# Tuning a nanobody against a DUF488 family protein

The target was a DUF488 family protein from Hyphomonadaceae, possibly just one domain of it. The binding site ran along a helix and took in part of a second helix and a hydrophobic patch on the neighboring strands.

Target sequence: MLPIFSVGHSNHSWEDFLHLLQQHQITAVVDVRSSPVSKYPHFTQKNIKWELHTSGIAYVFLGKELGGRPNELKYFSGTKADYEKMARSAEYSTGIDRLTTGARKYSIAMMCSEHNPFDCHRCLLVGRTLLEIGIDTQHILSTGELLSQRQAERDLMKMANAETLDMFASADQKKADAYRARALKIAYDSSSDSGSEQ

Starting nanobody: QVQLVESGGGSVQPGESLRLSCQASGRISDKLSAAWYRQAPGKQRELVARILITGFAIYGDSAWGRFTISRDNTRNTVYLQMTSLNVEDTAVYYCNGLMLLEEEPFGLEEYWGRGTQVTVSS

Structure prediction before any mutation:
């Protein structure tokens, strides 16, 4: 199976974004945005699909399966999207299956809008699942450097320890708490119709 | 074309166990991911468990901690081991298969079995 990457399109020019993909030999972009539109026209779904095609890179939309904005109330805790509930859904399981199966043939970059993996469900939802499967997602930073999901997980745990200390929690519980703490800050919130998942 | 045939359903009492089987036609175990879904009367169909081509299992809310999905590639069969059954588990259980298409990036073809009835009653 080929490595799986992630990338945030941010406000990159098309040329800079394409360079990030080519630097890491990406052959398919998997769009995980729940709403694949952007104020930057080259990142709106139709336009990015065409641009990638002309550069020999496949485009696949999995925003329905792997997006960060749930379409049902049962996937919320209060007004916040609940990634752990979403991860148990039938639709999400289909998306993970398509992603991991596709990685047998393609060098994949999952794409959302946020440049910082800690601000995006690509890390806090999808990357978490992939690591449990044994796939260490490589997050492409705006600099072109890589942040592994394993390192991201360690960084999340350090951030959680700096905010709270629980000496009695197991290692697995500390990981879960770290993901939940970060998701609470950044996940889609239906009360404000805001979130980082775009 | 893939055909999926479920078996192992039946009537049991609460607290008992059942093992469902899904036999796939042909030799497709390394090309097909498989799942179990269920549908109780008057309810929407829900995911019970999925087993990826890699062998990793994903569980829905209703199954977590009680059910185990597994695959036997030599028999081209997917199993659902159900334990600690209760009345809410009464449903028709369907085998589902997904096969990646070679000619289209991330294209897939979906297959369904006819289902097997599981009834849990005191």
């Amino acid at each position: 199976m080929l490595p799986i990457f992630s990338v945030g399109h941010s406000n990159h020019s098309w040329e800079d974004f394409l360079h990030l993909l080519q630097q890491h030999q990406i052959t398919a972009v998997v769009d995980v945005r729940s709403s694949p539109v952007s104020k930057y026209p080259h990142f709106t779904q139709k336009n990015i699909k065409w641009e990638l095609h002309t550069s020999g890179i496949a485009y696949v939309f999995l925003g329905k399966e792997l997006g960060g904005r749930p379409n049902e109330l049962k996937y919320f805790s209060g007004t916040k999207a609940d990634y752990e509930k979403m991860a148990r859904s039938a639709e999400y399981s289909t998306g993970i299956d398509r992603l991991t199966t596709g990685a047998r043939k393609y060098s994949i970059a999952m794409m959302c809008s946020e440049h910082n993996p800690f601000d995006c469900h690509r890390c806090l939802l999808v990357g978490r699942t992939l690591l449990e499967i044994g796939i260490d997602t490589q997050h492409i930073l705006s600099t072109g450097e890589l942040l592994s999901q394993r390192q991201a997980e360690r960084d999340l745990m350090k951030m959680a320890n700096a905010e709270t200390l629980d000496m009695f929690a197991s290692a697995d519980q500390k990981k879960a708490d770290a993901y939940r703490a970060r998701a609470l800050k950044i996940a889609y919130d239906s009360s404000s119709d805001s979130g980082s998942e775009q | 074309q893939v055909q999926l045939v479920e078996s192992g359903g039946g009537s049991v009492q609460p607290g008992e166990s059942l093992r469902l089987s899904c036999q796939a036609s042909g030799r497709i175990s390394d090309k097909l991911s498989a799942a179990w879904y269920r549908q109780a009367p008057g309810k929407q169909r829900e995911l019970v468990a999925r087993i990826l081509i890699t062998g990793f299992a994903i569980y829905g809310d209703s199954a977590w901690g009680r059910f185990t999905i597994s695959r036997d590639n030599t028999r081209n069969t997917v199993y659902l081991q159900m334990t600690s059954l209760n009345v809410e588990d009464t449903a028709v259980y369907y085998c589902n298969g997904l096969m990646l298409l070679e000619e289209e990036p991330f294209g897939l073809e979906e297959y369904w079995g006819r289902g097997t009835q599981v009834t849990v009653s005191s």

Every structure and binding effect here was computed, not measured. Numbering is sequential along each chain, with no antibody scheme. All mutations were in the nanobody, and each variant was compared with the parent sequence, meaning the best design up to that point.

## CDR2 and the helical face

I53R replaced an isoleucine that packed on target Thr101. The short version: better predicted binding. Arg53 formed a salt bridge with target Asp97, hydrogen bonded to Thr101 and lay against Arg104 despite their like charges. Some contacts elsewhere went, including the binder's Arg50 salt bridge to Asp97, but a long polar side chain apparently suited this polar surface. The mutation was kept.

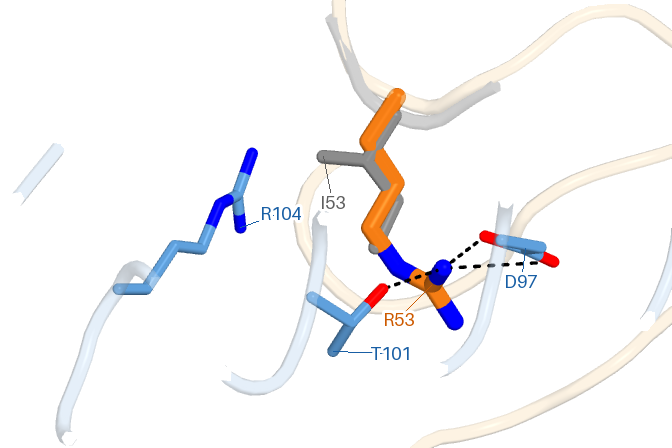
I53R beside target Asp97, Thr101 and Arg104, with the old side chain in gray, the new one in orange and target residues in blue. Each close-up shows one of several predicted models, with close polar atoms joined by dashes; some don't hold up in repeat predictions, and the text doesn't count them.

In T54N/F56Y/P105D/L108T, Thr54 had grazed target Ile133, while Phe56 had packed on Glu132 and Ile133, Pro105 on Tyr106, and Leu108 on Arg98. Against the parent sequence, this variant roughly tied on predicted binding. Tyr56 and Asp105 added hydrogen bonds to target Glu132 and Tyr106, but Thr108 made no lasting contact. Gains and losses may have canceled, and the parent stayed.

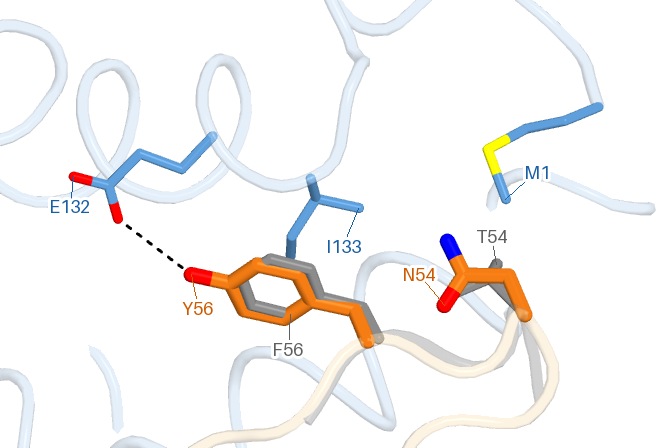
F56Y and T54N near target Glu132 and Ile133.

D30E/S33N/I58E/F106Y spanned all three loops. Asp30's backbone had hydrogen bonded to target Arg104, Ser33 had bonded to Asp97, and Ile58 had packed on Ser93 and Ile96. Phe106 had filled the hydrophobic patch around target Ala28, Val30, Val60 and Ile108. When modeled, this variant appeared to impair binding severely, and it could not be placed reliably on the target. Adding polar groups at two nonpolar contacts may have hurt, though no single mutation could be blamed.

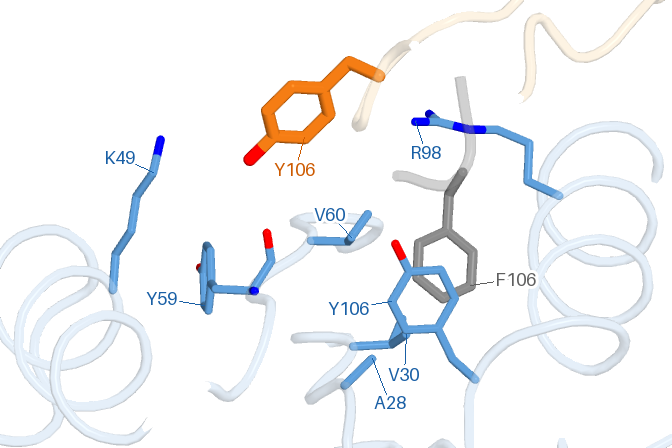
F106Y laid onto the earlier design's pose, near target Ala28, Val30, Val60 and Tyr106.

## Around target Asp97 and Thr101

L100V/E102L changed a leucine that rested on target Thr101 and a glutamate that only brushed Lys105. It was predicted to be an improvement in binding. Val100 packed on target Asp97, Arg98 and Thr101, while Leu102 covered Thr101, Gly102 and Lys105 and made a backbone hydrogen bond to Tyr106. The binder's Glu103 also gained a salt bridge to Lys105. The pair probably fitted CDR3 more closely to the helix, and both were carried forward.

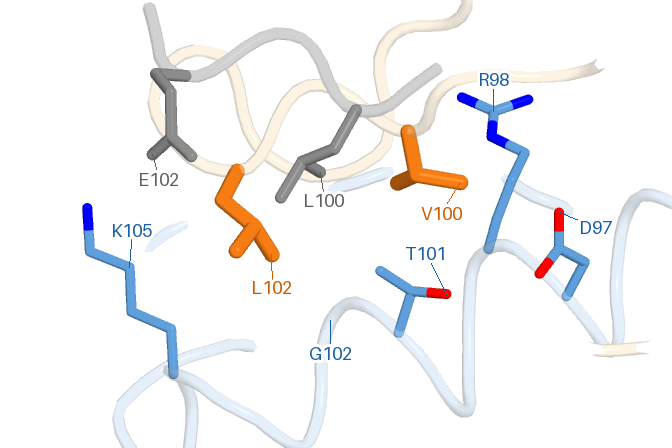
E102L and L100V against target Asp97, Arg98, Thr101, Gly102 and Lys105.

R50G removed a side chain that packed on and hydrogen bonded to target Ser93. Predicted affinity was badly compromised, and no dependable binding arrangement emerged. Glycine could replace neither contact and may also have loosened CDR2.

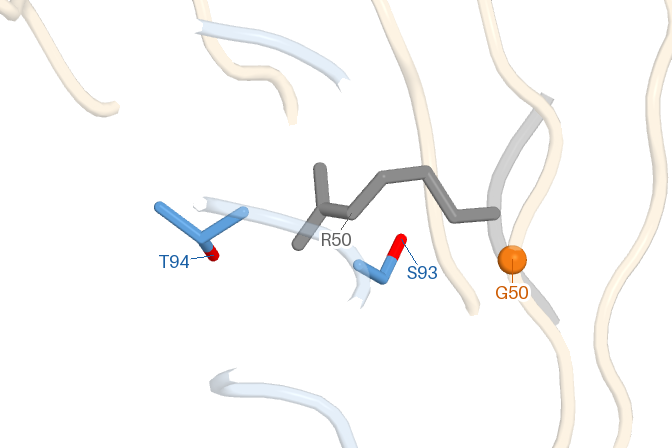
R50G near target Ser93 and Thr94.

L52N/V100I altered two residues that packed on target Asp97, with Val100 also touching Arg98 and Thr101. In short, binding was expected to be much worse. The complex was too uncertain to read contacts from. Asparagine may have given up useful nonpolar packing, or isoleucine may have fitted poorly; the two were not separated.

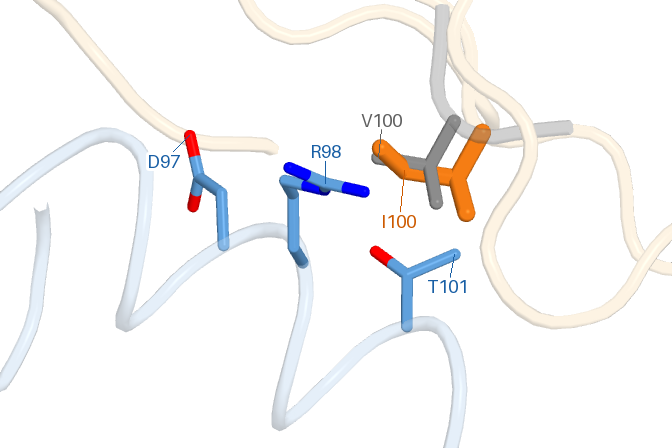
V100I beside target Asp97, Arg98 and Thr101.

S33K replaced the serine that hydrogen bonded to target Asp97. Against the parent, it lost heavily on computed binding, with no trustworthy placement on the target. Lysine could in principle pair with aspartate, but this spot probably had room only for a short side chain.

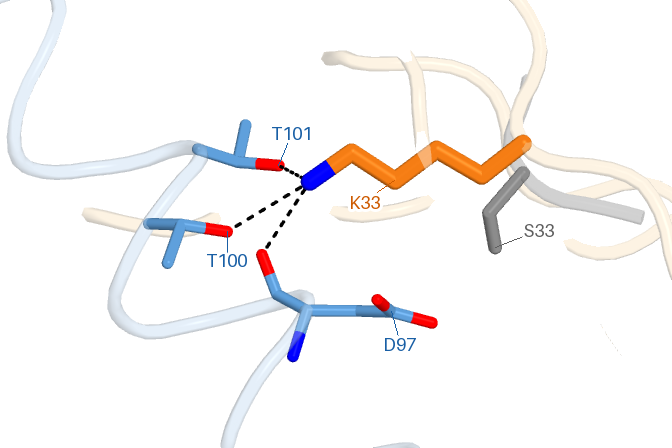
S33K near target Asp97, Thr100 and Thr101.

## The hydrophobic patch and the edges of the site

In I58D/L98F/E103D/F106W, Ile58 had packed on target Ser93 and Ile96, Leu98 had touched Thr94, Glu103 had paired with Lys105, and Phe106 had occupied the patch. The modeled variant appeared to weaken binding sharply, and its position on the target was unresolved. A charge facing target Ile96 was one possible cause among several.

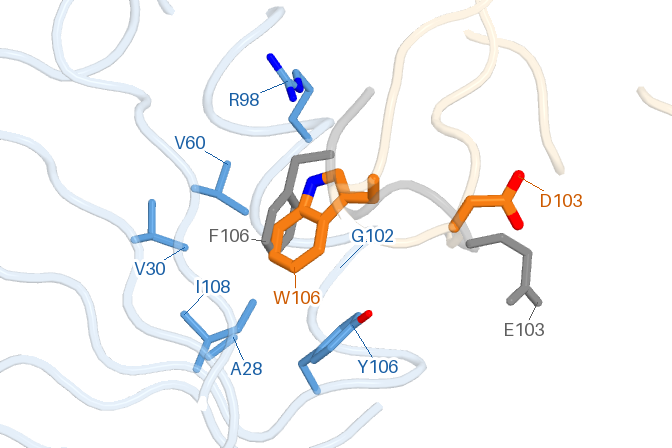
F106W and E103D, with target Ala28, Val30, Val60, Tyr106 and Ile108.

S33N/F56L/Y59F changed the serine bonded to target Asp97, the ring lying on Glu132 and Ile133, and a tyrosine that skimmed Arg88. It was predicted to be a major setback for binding, and gave no credible complex. Enlarging Ser33 again was a plausible cause, although losing the ring at 56 could have contributed.

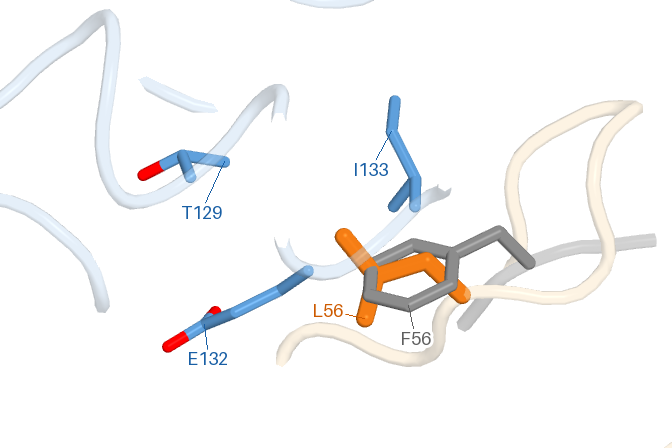
F56L near target Thr129, Glu132 and Ile133.

L102I rearranged the leucine that covered target Thr101, Gly102 and Lys105. Predicted affinity was reduced. Ile102 packed only on Lys105, and both its backbone bond to target Tyr106 and the binder's Glu103 salt bridge disappeared. Branching closer to the backbone probably kept the side chain from lying along the helix.

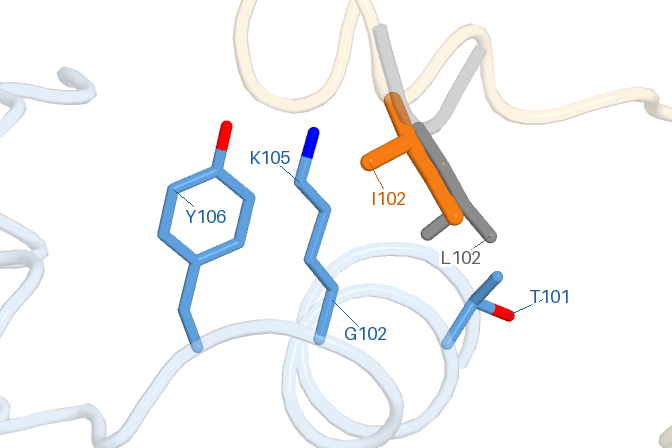
L102I beside target Thr101, Gly102, Lys105 and Tyr106.

F56Y/F106W/G107S changed the ring on target Glu132 and Ile133, the ring in the patch, and a glycine with marginal contact to Arg98. The short version: binding was predicted to improve. Tyr56 hydrogen bonded to target Glu132, and Trp106 added Ala28 and Tyr106 to its packing while retaining a backbone bond to Arg98. Ser107 remained peripheral, and the binder's Glu104 picked up target His53 and Ala58. Fuller coverage of the patch may have helped, though no mutation was isolated. All three were kept, suggesting that tryptophan alone had not caused the earlier loss.

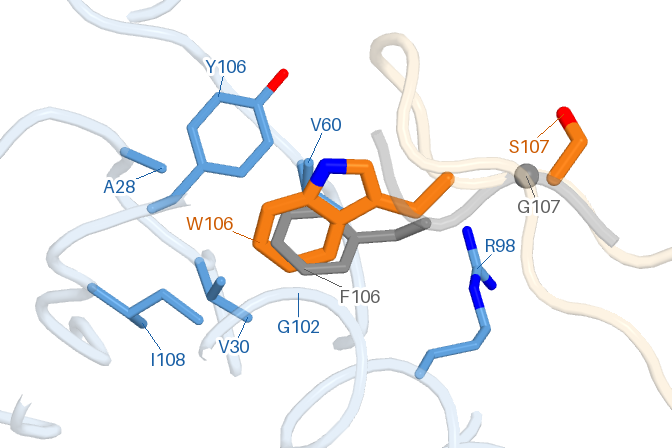
F106W and G107S, with target Ala28, Val30, Val60, Arg98, Tyr106 and Ile108.

## CDR3 along the helix

In T54S/L98Q/P105G/E110Q, Leu98 had packed on target Thr94 and Asp97, and Pro105's backbone had hydrogen bonded to Arg98. Thr54 had only grazed target Ile133, and Glu110 had made no persistent contact. Against the parent, this variant won on predicted binding. Gln98 kept the Thr94 packing and hydrogen bonded to Asp97, while Gly105 lost the backbone bond and the other two stayed at the margins. A neutral donor for the aspartate was a plausible source of the gain, but the four came together and all were carried forward.

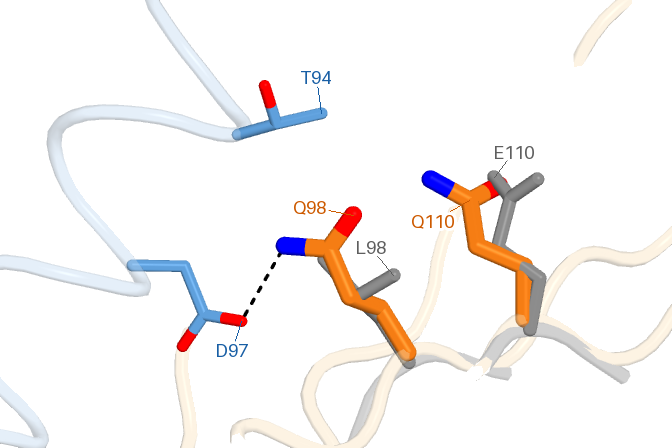
L98Q and E110Q, with target Thr94 and Asp97.

L102F replaced a leucine that by then packed on target Thr101 and Lys105. In the model, it appeared to impair binding. The ring also reached target Gly102 and Tyr106, but the binder's Val100 lost contact with Asp97. The extra bulk may have shifted the loop; as with isoleucine, hydrophobicity did not seem to make up for a different shape.

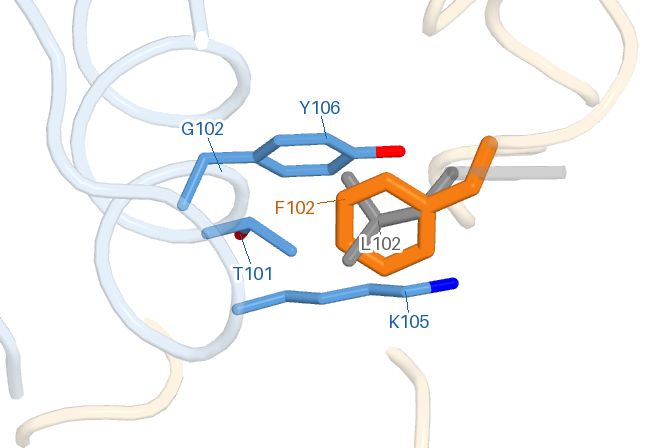
L102F against target Thr101, Gly102, Lys105 and Tyr106.

S33G/Q98L/L102F/L108E changed two residues hydrogen bonded to target Asp97, along with the leucines packed on Thr101 and Lys105 (Leu102) and on Arg98 (Leu108). It was expected to be a large setback for binding. Both hydrogen bonds vanished, Phe102 behaved as before, and Glu108 made only glancing contact with target Thr94 and Arg98. The binder's Arg50 regained its Asp97 salt bridge, which apparently could not offset the combined losses.

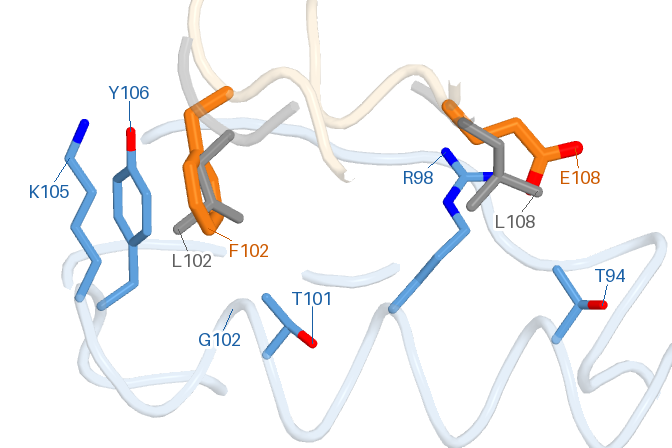
L102F and L108E, with target Thr94, Arg98, Thr101, Lys105 and Tyr106.

Q98R replaced the glutamine that packed on target Thr94 and bonded to Asp97. Predicted affinity fell steeply. The new arginine hydrogen bonded to Thr94 but formed no salt bridge with Asp97, and the Thr94 packing was lost. It was probably too long to use the aspartate from this position.

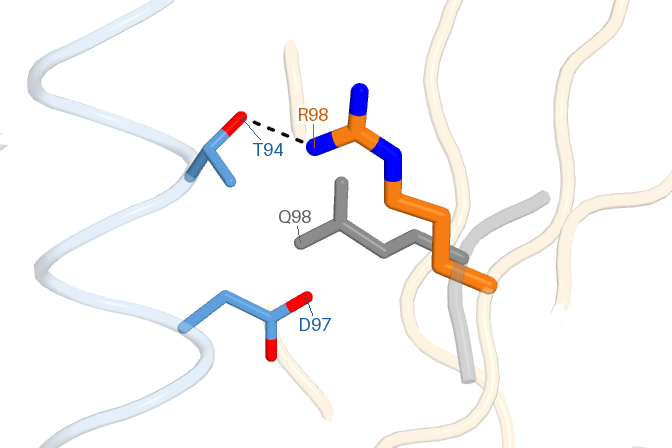
Q98R near target Thr94 and Asp97.

## CDR2 between the helices

In R53K/Y56E/I58R, Arg53 had lain against target Arg104, Tyr56 had packed on Glu132 and Ile133, and Ile58 had covered Ser93 and Ile96. In short, predicted binding was worse. Lys53 formed a salt bridge with target Asp97 and a hydrogen bond to Thr101, and Arg58 paired with Glu132. However, Glu56 kept only the Ile133 contact, and the packing at 58 was gone. The new ion pairs seemingly did not repay the lost packing, and the parent stayed.

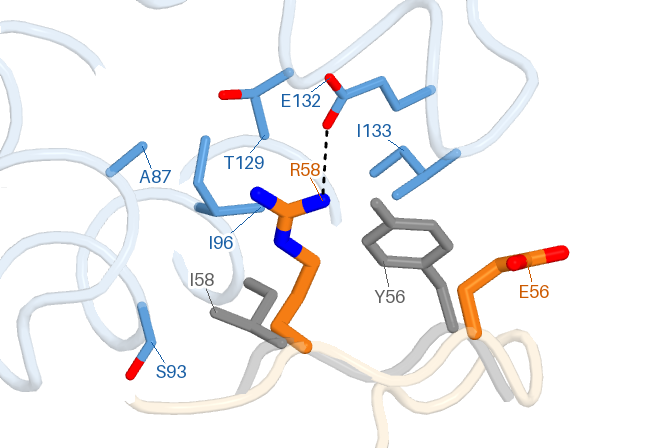
I58R and Y56E near target Ser93, Ile96, Glu132 and Ile133.

## What this target asks of a binder

The best design carried I53R/T54S/F56Y/L98Q/L100V/E102L/P105G/F106W/G107S/E110Q. It was predicted to bind far better than the starting nanobody, with a confidently modeled interface.

Final nanobody: QVQLVESGGGSVQPGESLRLSCQASGRISDKLSAAWYRQAPGKQRELVARILRSGYAIYGDSAWGRFTISRDNTRNTVYLQMTSLNVEDTAVYYCNGQMVLLEEGWSLEQYWGRGTQVTVSS

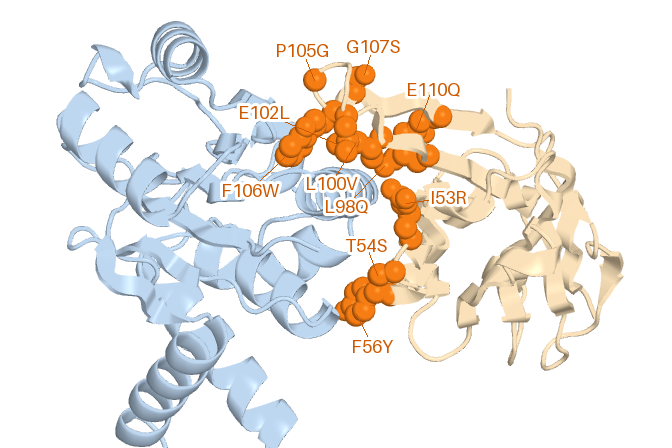
The final complex, with the target in pale blue, the binder in pale orange and side chains that differ from the start as orange spheres.

The predictions favored a large aromatic at binder position 106 for the hydrophobic patch, and short or medium neutral donors, Ser33 and Gln98, for target Asp97. Along the helix, they favored aliphatic packing from Leu52, Ile58, Val100, Leu102 and Leu108. Arg50 suited target Ser93, Arg53 suited the polar surface near Arg104, and Tyr56 suited Glu132 and Ile133. In the framework, Tyr37 and Leu47 rested on target Ala90, and Asp61 paired with Arg88.

Single mutations argued against glycine at 50, lysine at 33, arginine at 98, and isoleucine or phenylalanine at 102. Charges at 58 also looked unfavorable, though they were only tried alongside other changes. Overall, the models favored side chains that fitted their space over ones that merely offered an opposite charge or more bulk.